Researcher: Which surface of the target does this binder cover? The target is the putative low molecular weight protein-tyrosine-phosphatase PtpB from Eubacteriales, and the binder is a 66-residue minibinder.

Target sequence: MGFQQEVIVFDKIIFVCTGNHSRSPMAETIYKSLAEDEGLPSISRGLVVLFSEPINEKAEAVLENHGLTCAVESSKELAKEDITDNSLILTMTDKQKKQAQEKFELEENVFTIKEFNGEEGEVKDPYGGTLVDYEECYNELLRLIKKTIYKLDEMGK

Starting binder: SNLPVPEKVVALNAAYARFLREVAPPPTDRTARKLEEQRIEAVRTGDSAGLDETYTNIMRLEKAYL

Here is the predicted structure of the unmutated complex.
């Protein structure tokens, strides 16, 4: 008599940074490219987006250099309607995690992406930096998202 | 708030000056420019709702970036 496999049911992933113009659009794009048809639905949002704007040109360039087309056309603010009871919210910094929890009164399923993967630290904001800074951010997000996919597969086995 | 328009202008300009001093690095250049344009237009017209909205936007950015 064997144990039944437990199923962890998140119904989507929401990648969150402050402005949704650099880090979280890259994260969404990378996740979609790696997870393809087998992944969760995913979106990305900003905690404060006063004026919607195109994704940062350096973020788009780095994605294109890696063969990816940015999944996000323009920045969008996180709204209550985006969040379900089983949404997994992955932020880039501890401050963003706390702000999301406070704004939407969230008790569960909010982590920094590093915390979710058992790491310390945060994903630094590349804004105002060079193309090299954006490439480094891309590579860090790629590494973290590969771990995220692995962890989600382990939870759902 | 319920403040008269001249007092809203004073409060808005004070909040904006504090934001510029304390928020570094700032939001994107595009967001900063549009926020300033919003402030200038609200002050120019004396639009009470526009003054309140701009003040709220400054507070939200400050909280997110400080």
């Amino acid at each position: 008599m064997g144990f039944q496999q437990e199923v962890i049911v998140f119904d989507k992933i929401i990648f969150v940074c402050t402005g949704n113009h650099s880090r979280s659009p890259m994260a969404e794009t990378i996740y979609k490219s790696l997870a393809e048809d087998e992944g969760l639905p995913s979106i990305s949002r900003g905690l404060v987006v006063l004026f919607s704007e195109p994704i940062n040109e350096k973020a788009e360039a780095v994605l294109e250099n890696h063969g990816l087309t940015c999944a996000v056309e323009s920045s969008k603010e996180l709204a209550k309607e985006d969040i379900t009871d089983n949404s997994l919210i992955l932020t880039m910094t501890d401050k963003q995690k706390k702000q999301a929890q406070e704004k939407f009164e969230l008790e569960e399923n909010v982590f920094t992406i590093k915390e979710f993967n058992g790491e310390e630290g945060e994903v630094k904001d590349p804004y105002g930096g060079t193309l090299v800074d954006y490439e480094e951010c891309y590579n860090e997000l790629l590494r973290l998202i590969k771990k995220t996919i692995y962890k989600l597969d382990e939870m759902g086995k | 708030s319920n403040l008269p328009v001249p007092e809203k202008v004073v409060a808005l300009n004070a909040a904006y000056a504090r934001f510029l001093r304390e928020v570094a690095p700032p939001p994107t250049d595009r967001t900063a420019r549009k926020l300033e344009e919003q402030r200038i237009e609200a002050v120019r017209t004396g639009d009470s709702a526009g003054l309140d909205e701009t003040y709220t936007n400054i507070m939200r950015l400050e909280k997110a970036y400080l």

Modeller: Mostly loops. Target residues Val48, Leu50 and Phe51 form a hydrophobic patch, while His21, Glu53 and Tyr127 meet a binder loop and the start of helix 2. The binder's C-terminal end reaches the target's helical Lys95, Gln99 and Glu102. All structures and outcomes here are computed, so experiments could show something different. Each trial is compared with the parent, the best design so far.

Researcher: Should I expect T28R, N57M and A64N together to boost binding?

Modeller: No, expect a large decline. In the binder's loop, Thr28 nestles against target His21, Glu53 and Tyr127 and hydrogen-bonds to Glu53, whereas Arg28 has no lasting contact. Met57 and Asn64 still touch target Leu50 and Val48 respectively, but the binder shifts, losing Asp29's backbone bond to target Tyr127 and Arg60's contact with Val48. No single swap can be blamed.

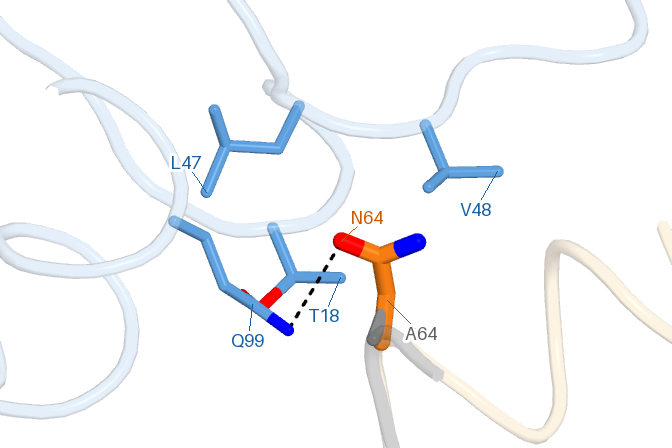
A64N near target Thr18, Leu47, Val48 and Gln99, with the old side chain gray, the new one orange and target residues blue. The close-ups each come from a single predicted structure, whose polar contacts are dashed; only those that persist from model to model count as bonds in the text.

Researcher: If the parent acquires L35R, which direction would binding move?

Modeller: Sharply downward, most likely. Leu35, in binder helix 2, only grazes target Leu50 and Phe51, yet with arginine the binder cannot be placed reliably. A charge may be poorly tolerated beside that hydrophobic patch.

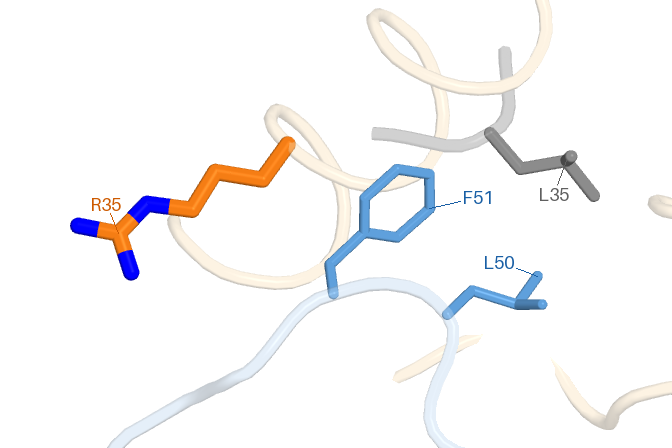
L35R beside target Leu50 and Phe51, with the variant laid onto the parent's pose.

Researcher: What's R60E likely to do to binding?

Modeller: Likely diminish it. Arg60, in binder helix 3, rests against target Val48 and forms a salt bridge with Glu77, despite the nearby positive Lys103. Glutamate loses the bridge and hardly reaches Val48, which apparently outweighs any relief of repulsion from Lys103.

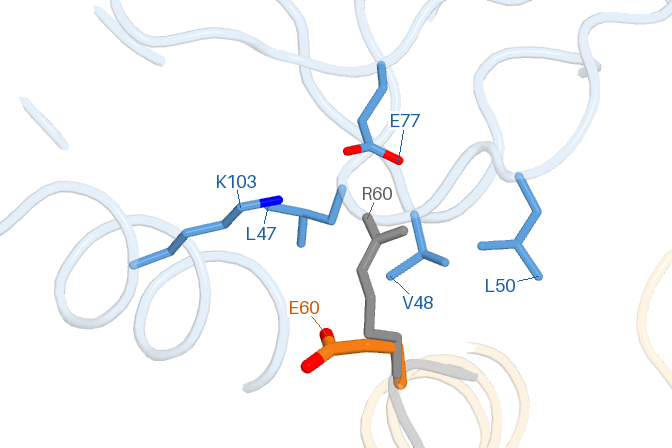
R60E among target Val48, Glu77 and Lys103.

Researcher: Should I prioritize P27Y when choosing which binders to make?

Modeller: No, predicted binding falls. The binder's loop residue Pro27 brushes target Tyr127, while tyrosine finds no stable partner. Binder Thr31 gains contact with target Phe51 and a backbone bond to Glu53, but Thr28 loses its hold on target His21 and Glu53. Disturbing that neighbour may be the cost.

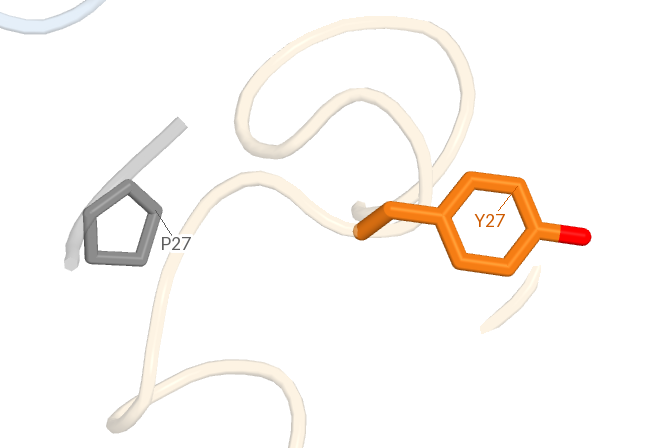
P27Y, with the parent laid onto the new pose.

Researcher: Can you tell me how binding shifts, if at all, with D29E, R30E and K34L?

Modeller: It isn't predicted to shift appreciably. These helix 2 positions keep their target partners: Glu29 bonds to Tyr127 through the backbone, Glu30 lies against Glu53, and Leu34 against Phe51. Binder Thr31 also picks up Phe51. The contacts survive a considerable change in charge, but the parent stays.

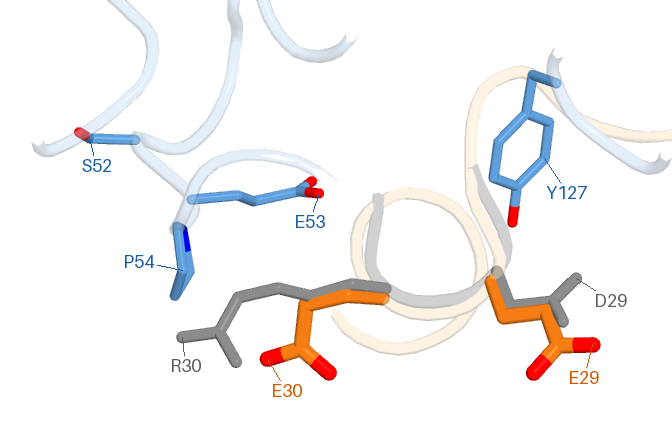
R30E and D29E near target Ser52, Glu53, Pro54 and Tyr127.

Researcher: Should I expect K63H to boost binding?

Modeller: No, expect little change. Lys63, late in binder helix 3, makes backbone hydrogen bonds to target Lys95 and Gln99 and a salt bridge to Glu102. Histidine keeps only the Gln99 bond, so the bridge seems dispensable, as is common when water competes for the charges.

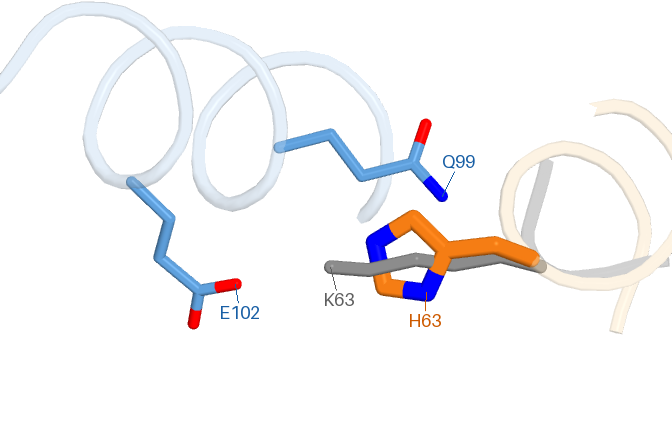
K63H beside target Gln99 and Glu102.

Researcher: Suppose the parent takes on D29K, R30F and N57Y. Which way would binding move?

Modeller: Far downward, most likely. Lys29 loses the backbone bond to target Tyr127, Phe30 touches target Glu53 and Pro54, and Tyr57 adds hydrogen bonds to target Glu77 and the Val49 backbone. Although binder Leu35 gains target Phe51, helix 3 gives up contacts with Leu50, Gln99 and Val48, from positions 61, 63 and 64 respectively. This trial cannot separate the swaps' effects.

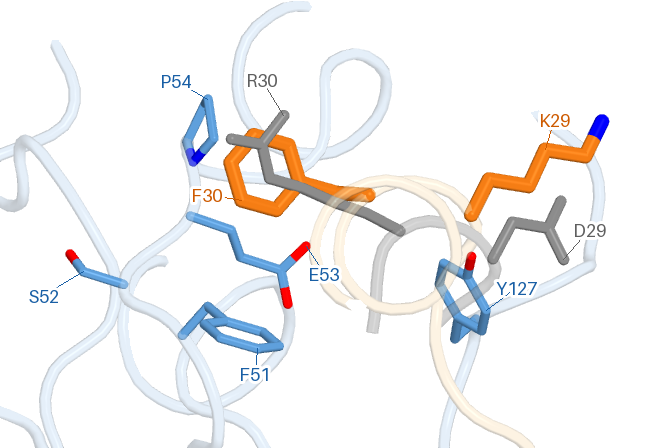
R30F and D29K near target Phe51, Glu53, Pro54 and Tyr127.

Researcher: What's N57Y likely to do alone?

Modeller: Likely diminish binding greatly. The binder's Asn57 sits against target Leu50, and with tyrosine no dependable binding arrangement emerges. The ring may fit poorly between helix 3 and the target, which could also account for the previous trial.

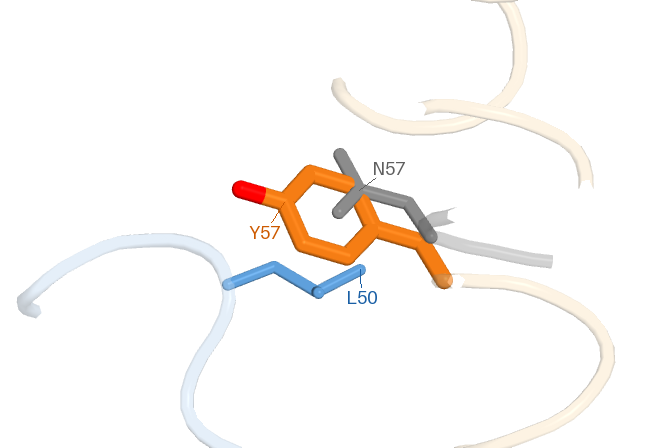
N57Y beside target Leu50.

Researcher: Should I prioritize N57W?

Modeller: No, modelled binding falls, though less than with tyrosine. Trp57 reaches target Phe51 as well as Leu50, and binder Thr31 gains Phe51 too, but Arg60 comes off target Val48. Accommodating a ring here may compromise the fit further along the helix, although size alone cannot explain why tyrosine fares worse.

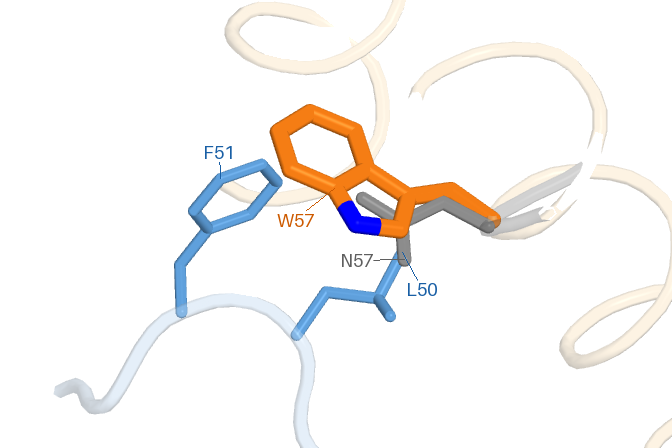
N57W beside target Leu50 and Phe51.

Researcher: How does binding shift, if at all, with R30F by itself?

Modeller: It shifts strongly upward in the predictions, and this design becomes the parent. Binder Arg30 leans only on target Glu53, while phenylalanine keeps that contact and adds Phe51. Bringing the aromatic rings together plausibly buries more of the hydrophobic patch. The accompanying swaps evidently mask this benefit in the earlier combination.

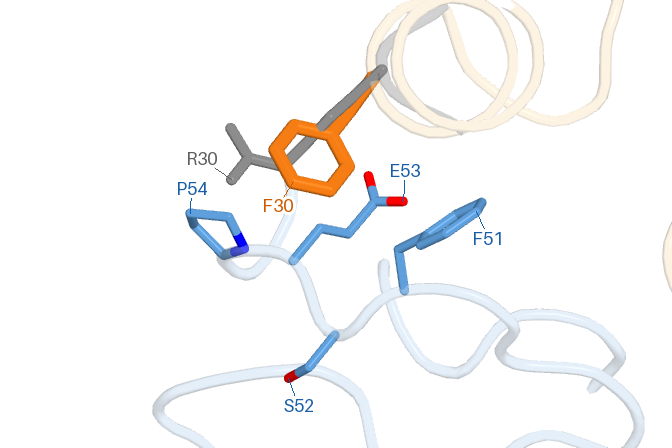
R30F near target Phe51, Ser52, Glu53 and Pro54.

Researcher: Should I expect a boost from P27V, F30H and L61W?

Modeller: No, expect a steep decline. His30 hydrogen-bonds to the target's Ser52 backbone but loses Phe51. Val27 skims target Tyr127, and Trp61 keeps leucine's target partners, Val48 and Leu50. New contacts from binder Leu35 to Phe51 and Ala64 to Gln99 don't compensate. Losing the phenylalanine or crowding position 61 could be responsible.

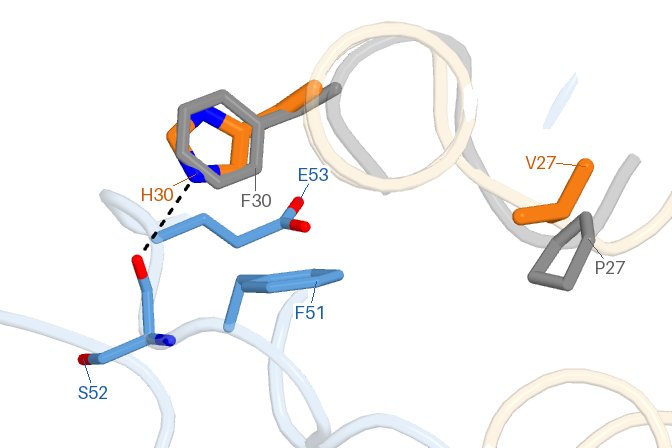
F30H and P27V, with target Phe51, Ser52 and Glu53.

Researcher: If the parent acquires T31V, where would binding go?

Modeller: A long way down, most likely. Thr31, in binder helix 2, hydrogen-bonds to target Glu53. Valine is similar in size but lacks the hydroxyl, and only brushes Glu53 and Phe51. Binder Phe30 also loses Phe51, suggesting that the bond helps position the neighbouring ring.

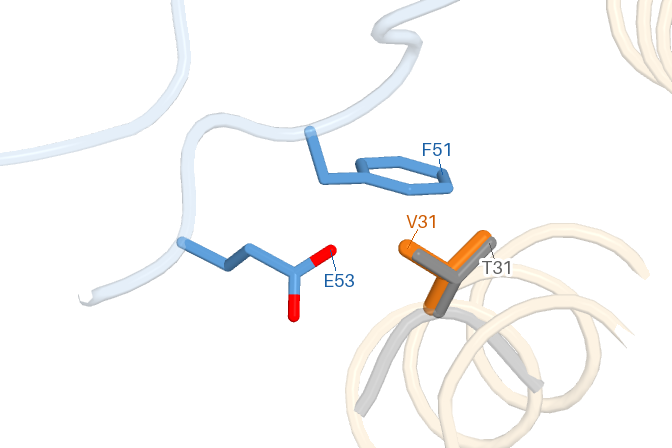
T31V beside target Phe51 and Glu53.

Researcher: What are P27V, R39Y and G50A likely to do to binding?

Modeller: Likely enhance it, so all three join R30F in the parent. Val27 keeps proline's faint contact with target Tyr127 and drops the one with His21. Binder positions 39 and 50 have no persistent target contact before or after, so contacts don't explain the gain. Alanine might stabilize helix 3 better than glycine, but no swap is tested alone.

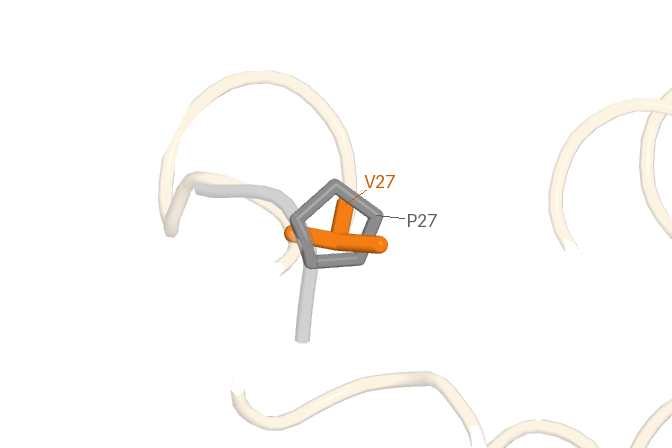
P27V in the binder.

Researcher: Should I prioritize T28S?

Modeller: No particular reason, as predicted binding is about the same. Ser28 retains the hydrogen bond to target Glu53 and the contacts with His21 and Tyr127, losing only the packing against Glu53. Threonine's methyl group appears to matter little, though the parent keeps it.

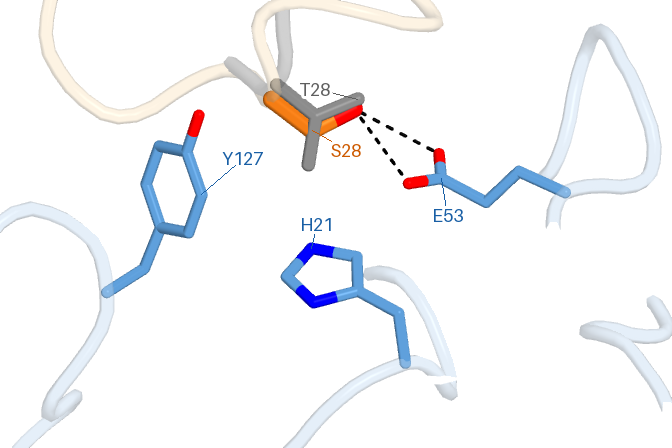
T28S among target His21, Glu53 and Tyr127.

Researcher: Could you tell me how binding shifts with T31Y?

Modeller: It shifts far downward in the model. Tyr31 lies along target Val49, Leu50, Phe51 and Glu53, and hydrogen-bonds to the backbone of Val48, Leu50 and Phe51. Yet, as with valine, the Glu53 bond disappears and binder Phe30 parts from Phe51. That particular arrangement seems worth more than the added contacts.

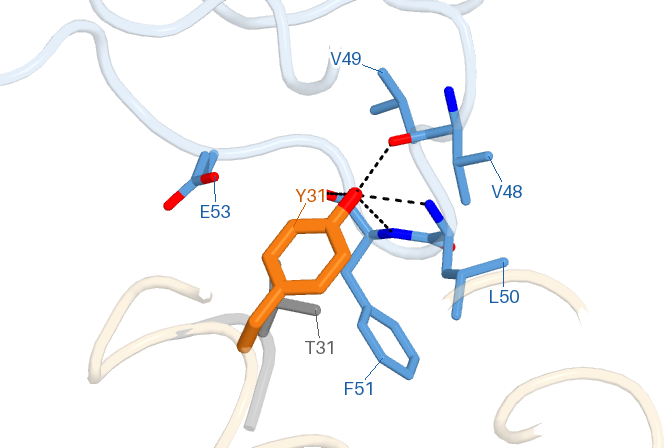
T31Y among target Val48, Val49, Leu50, Phe51 and Glu53.

Researcher: Should I expect K63L to boost binding?

Modeller: No, expect essentially no change. Leu63 gives up the salt bridge to target Glu102, while its backbone keeps the bond to Lys95 and adds one to Gln99. As with histidine, the charge seems unnecessary. The parent retains lysine.

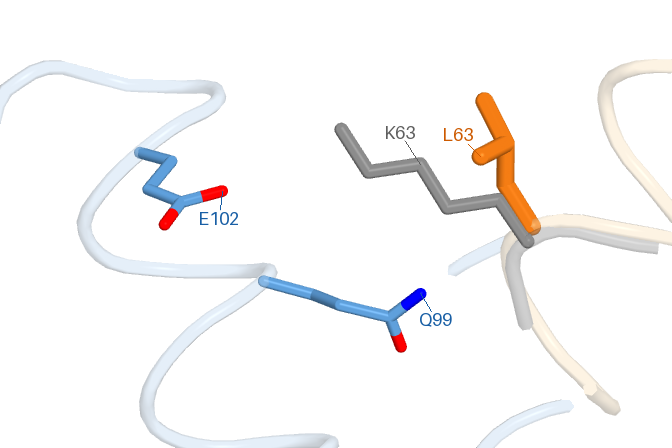
K63L beside target Gln99 and Glu102.

Researcher: With P26K added to the parent, which direction would binding move?

Modeller: Probably nowhere. At this binder loop position, proline and lysine alike make only glancing contact with target Tyr127, so there appears to be little to gain or lose.

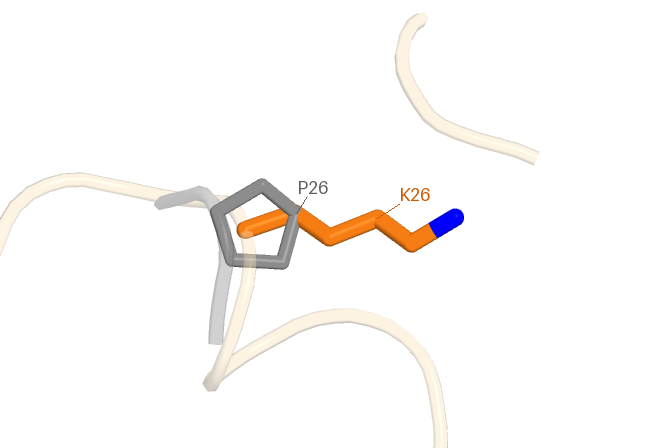
P26K in the binder.

Researcher: What are L35Q, A64G and L66K likely to do?

Modeller: Likely diminish binding severely. In the parent, Leu35 grazes target Phe51, Ala64 sits against target Val48, and the terminal Leu66 bonds through its backbone to target Lys95. The variant has no trustworthy placement. Each swap reduces hydrophobic character, and glycine may loosen the helix, but their shares are unknown.

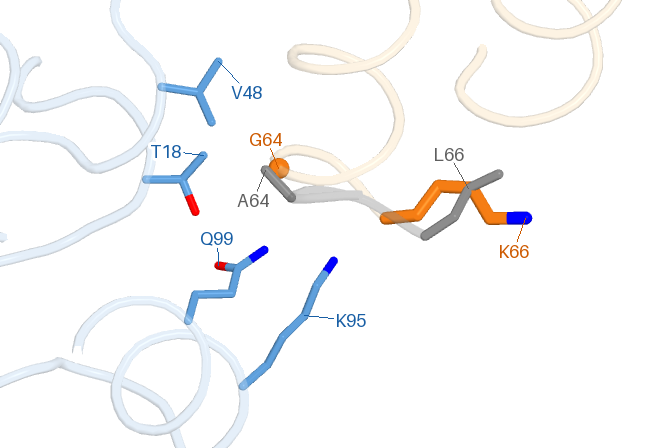
A64G and L66K near target Thr18, Val48, Lys95 and Gln99.

Researcher: Should I prioritize a binder with K34F, L35M and L61M?

Modeller: No, computed binding falls a long way. Phe34 adds target Leu50 to lysine's contact with Phe51, Met35 trades a light touch on Phe51 for firmer contact with Leu50, and Met61 still meets target Val48 and Leu50. These contacts don't explain the loss or single out a swap.

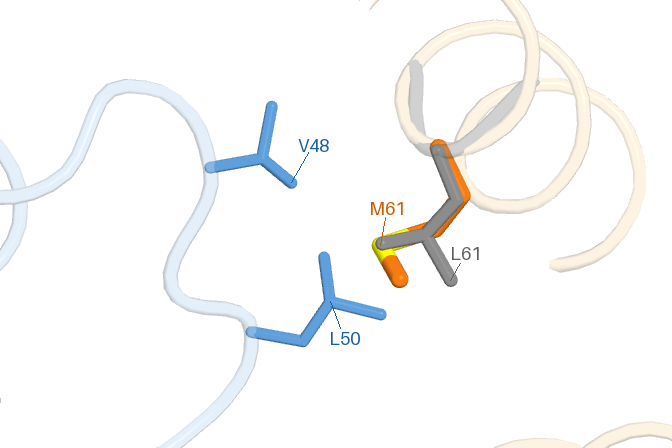
L61M beside target Val48 and Leu50.

Researcher: Which design comes out best overall?

Modeller: The one carrying P27V, R30F, R39Y and G50A. It is predicted to bind far better than the starting design, and its interface is modelled with confidence.

Final binder: SNLPVPEKVVALNAAYARFLREVAPPVTDFTARKLEEQYIEAVRTGDSAALDETYTNIMRLEKAYL

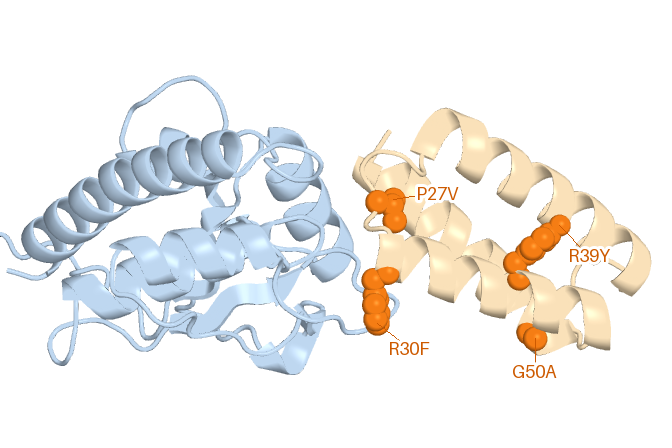
The final complex, with the target pale blue, the binder pale orange and side chains that differ from the start as orange spheres.

Researcher: So what does this target want from a binder?

Modeller: The predictions favor phenylalanine at binder position 30, against target Phe51, with small hydroxyl side chains bonding to target Glu53: threonine at 31, and threonine or serine at 28. On helix 3, they favor Arg60 paired with target Glu77, and keeping Asn57, Leu61 and Ala64 over the target's Val48 and Leu50 patch. Binder Val27, Tyr39 and Ala50 are supported only as a group, while positions 26 and 63 tolerate the swaps tried.

They argue against valine or tyrosine at binder position 31, tyrosine at 27, arginine at 35, large rings at 57 and glutamate at 60. Above all, they favor preserving the fit around target Phe51 and Glu53 over adding contacts with bulkier side chains.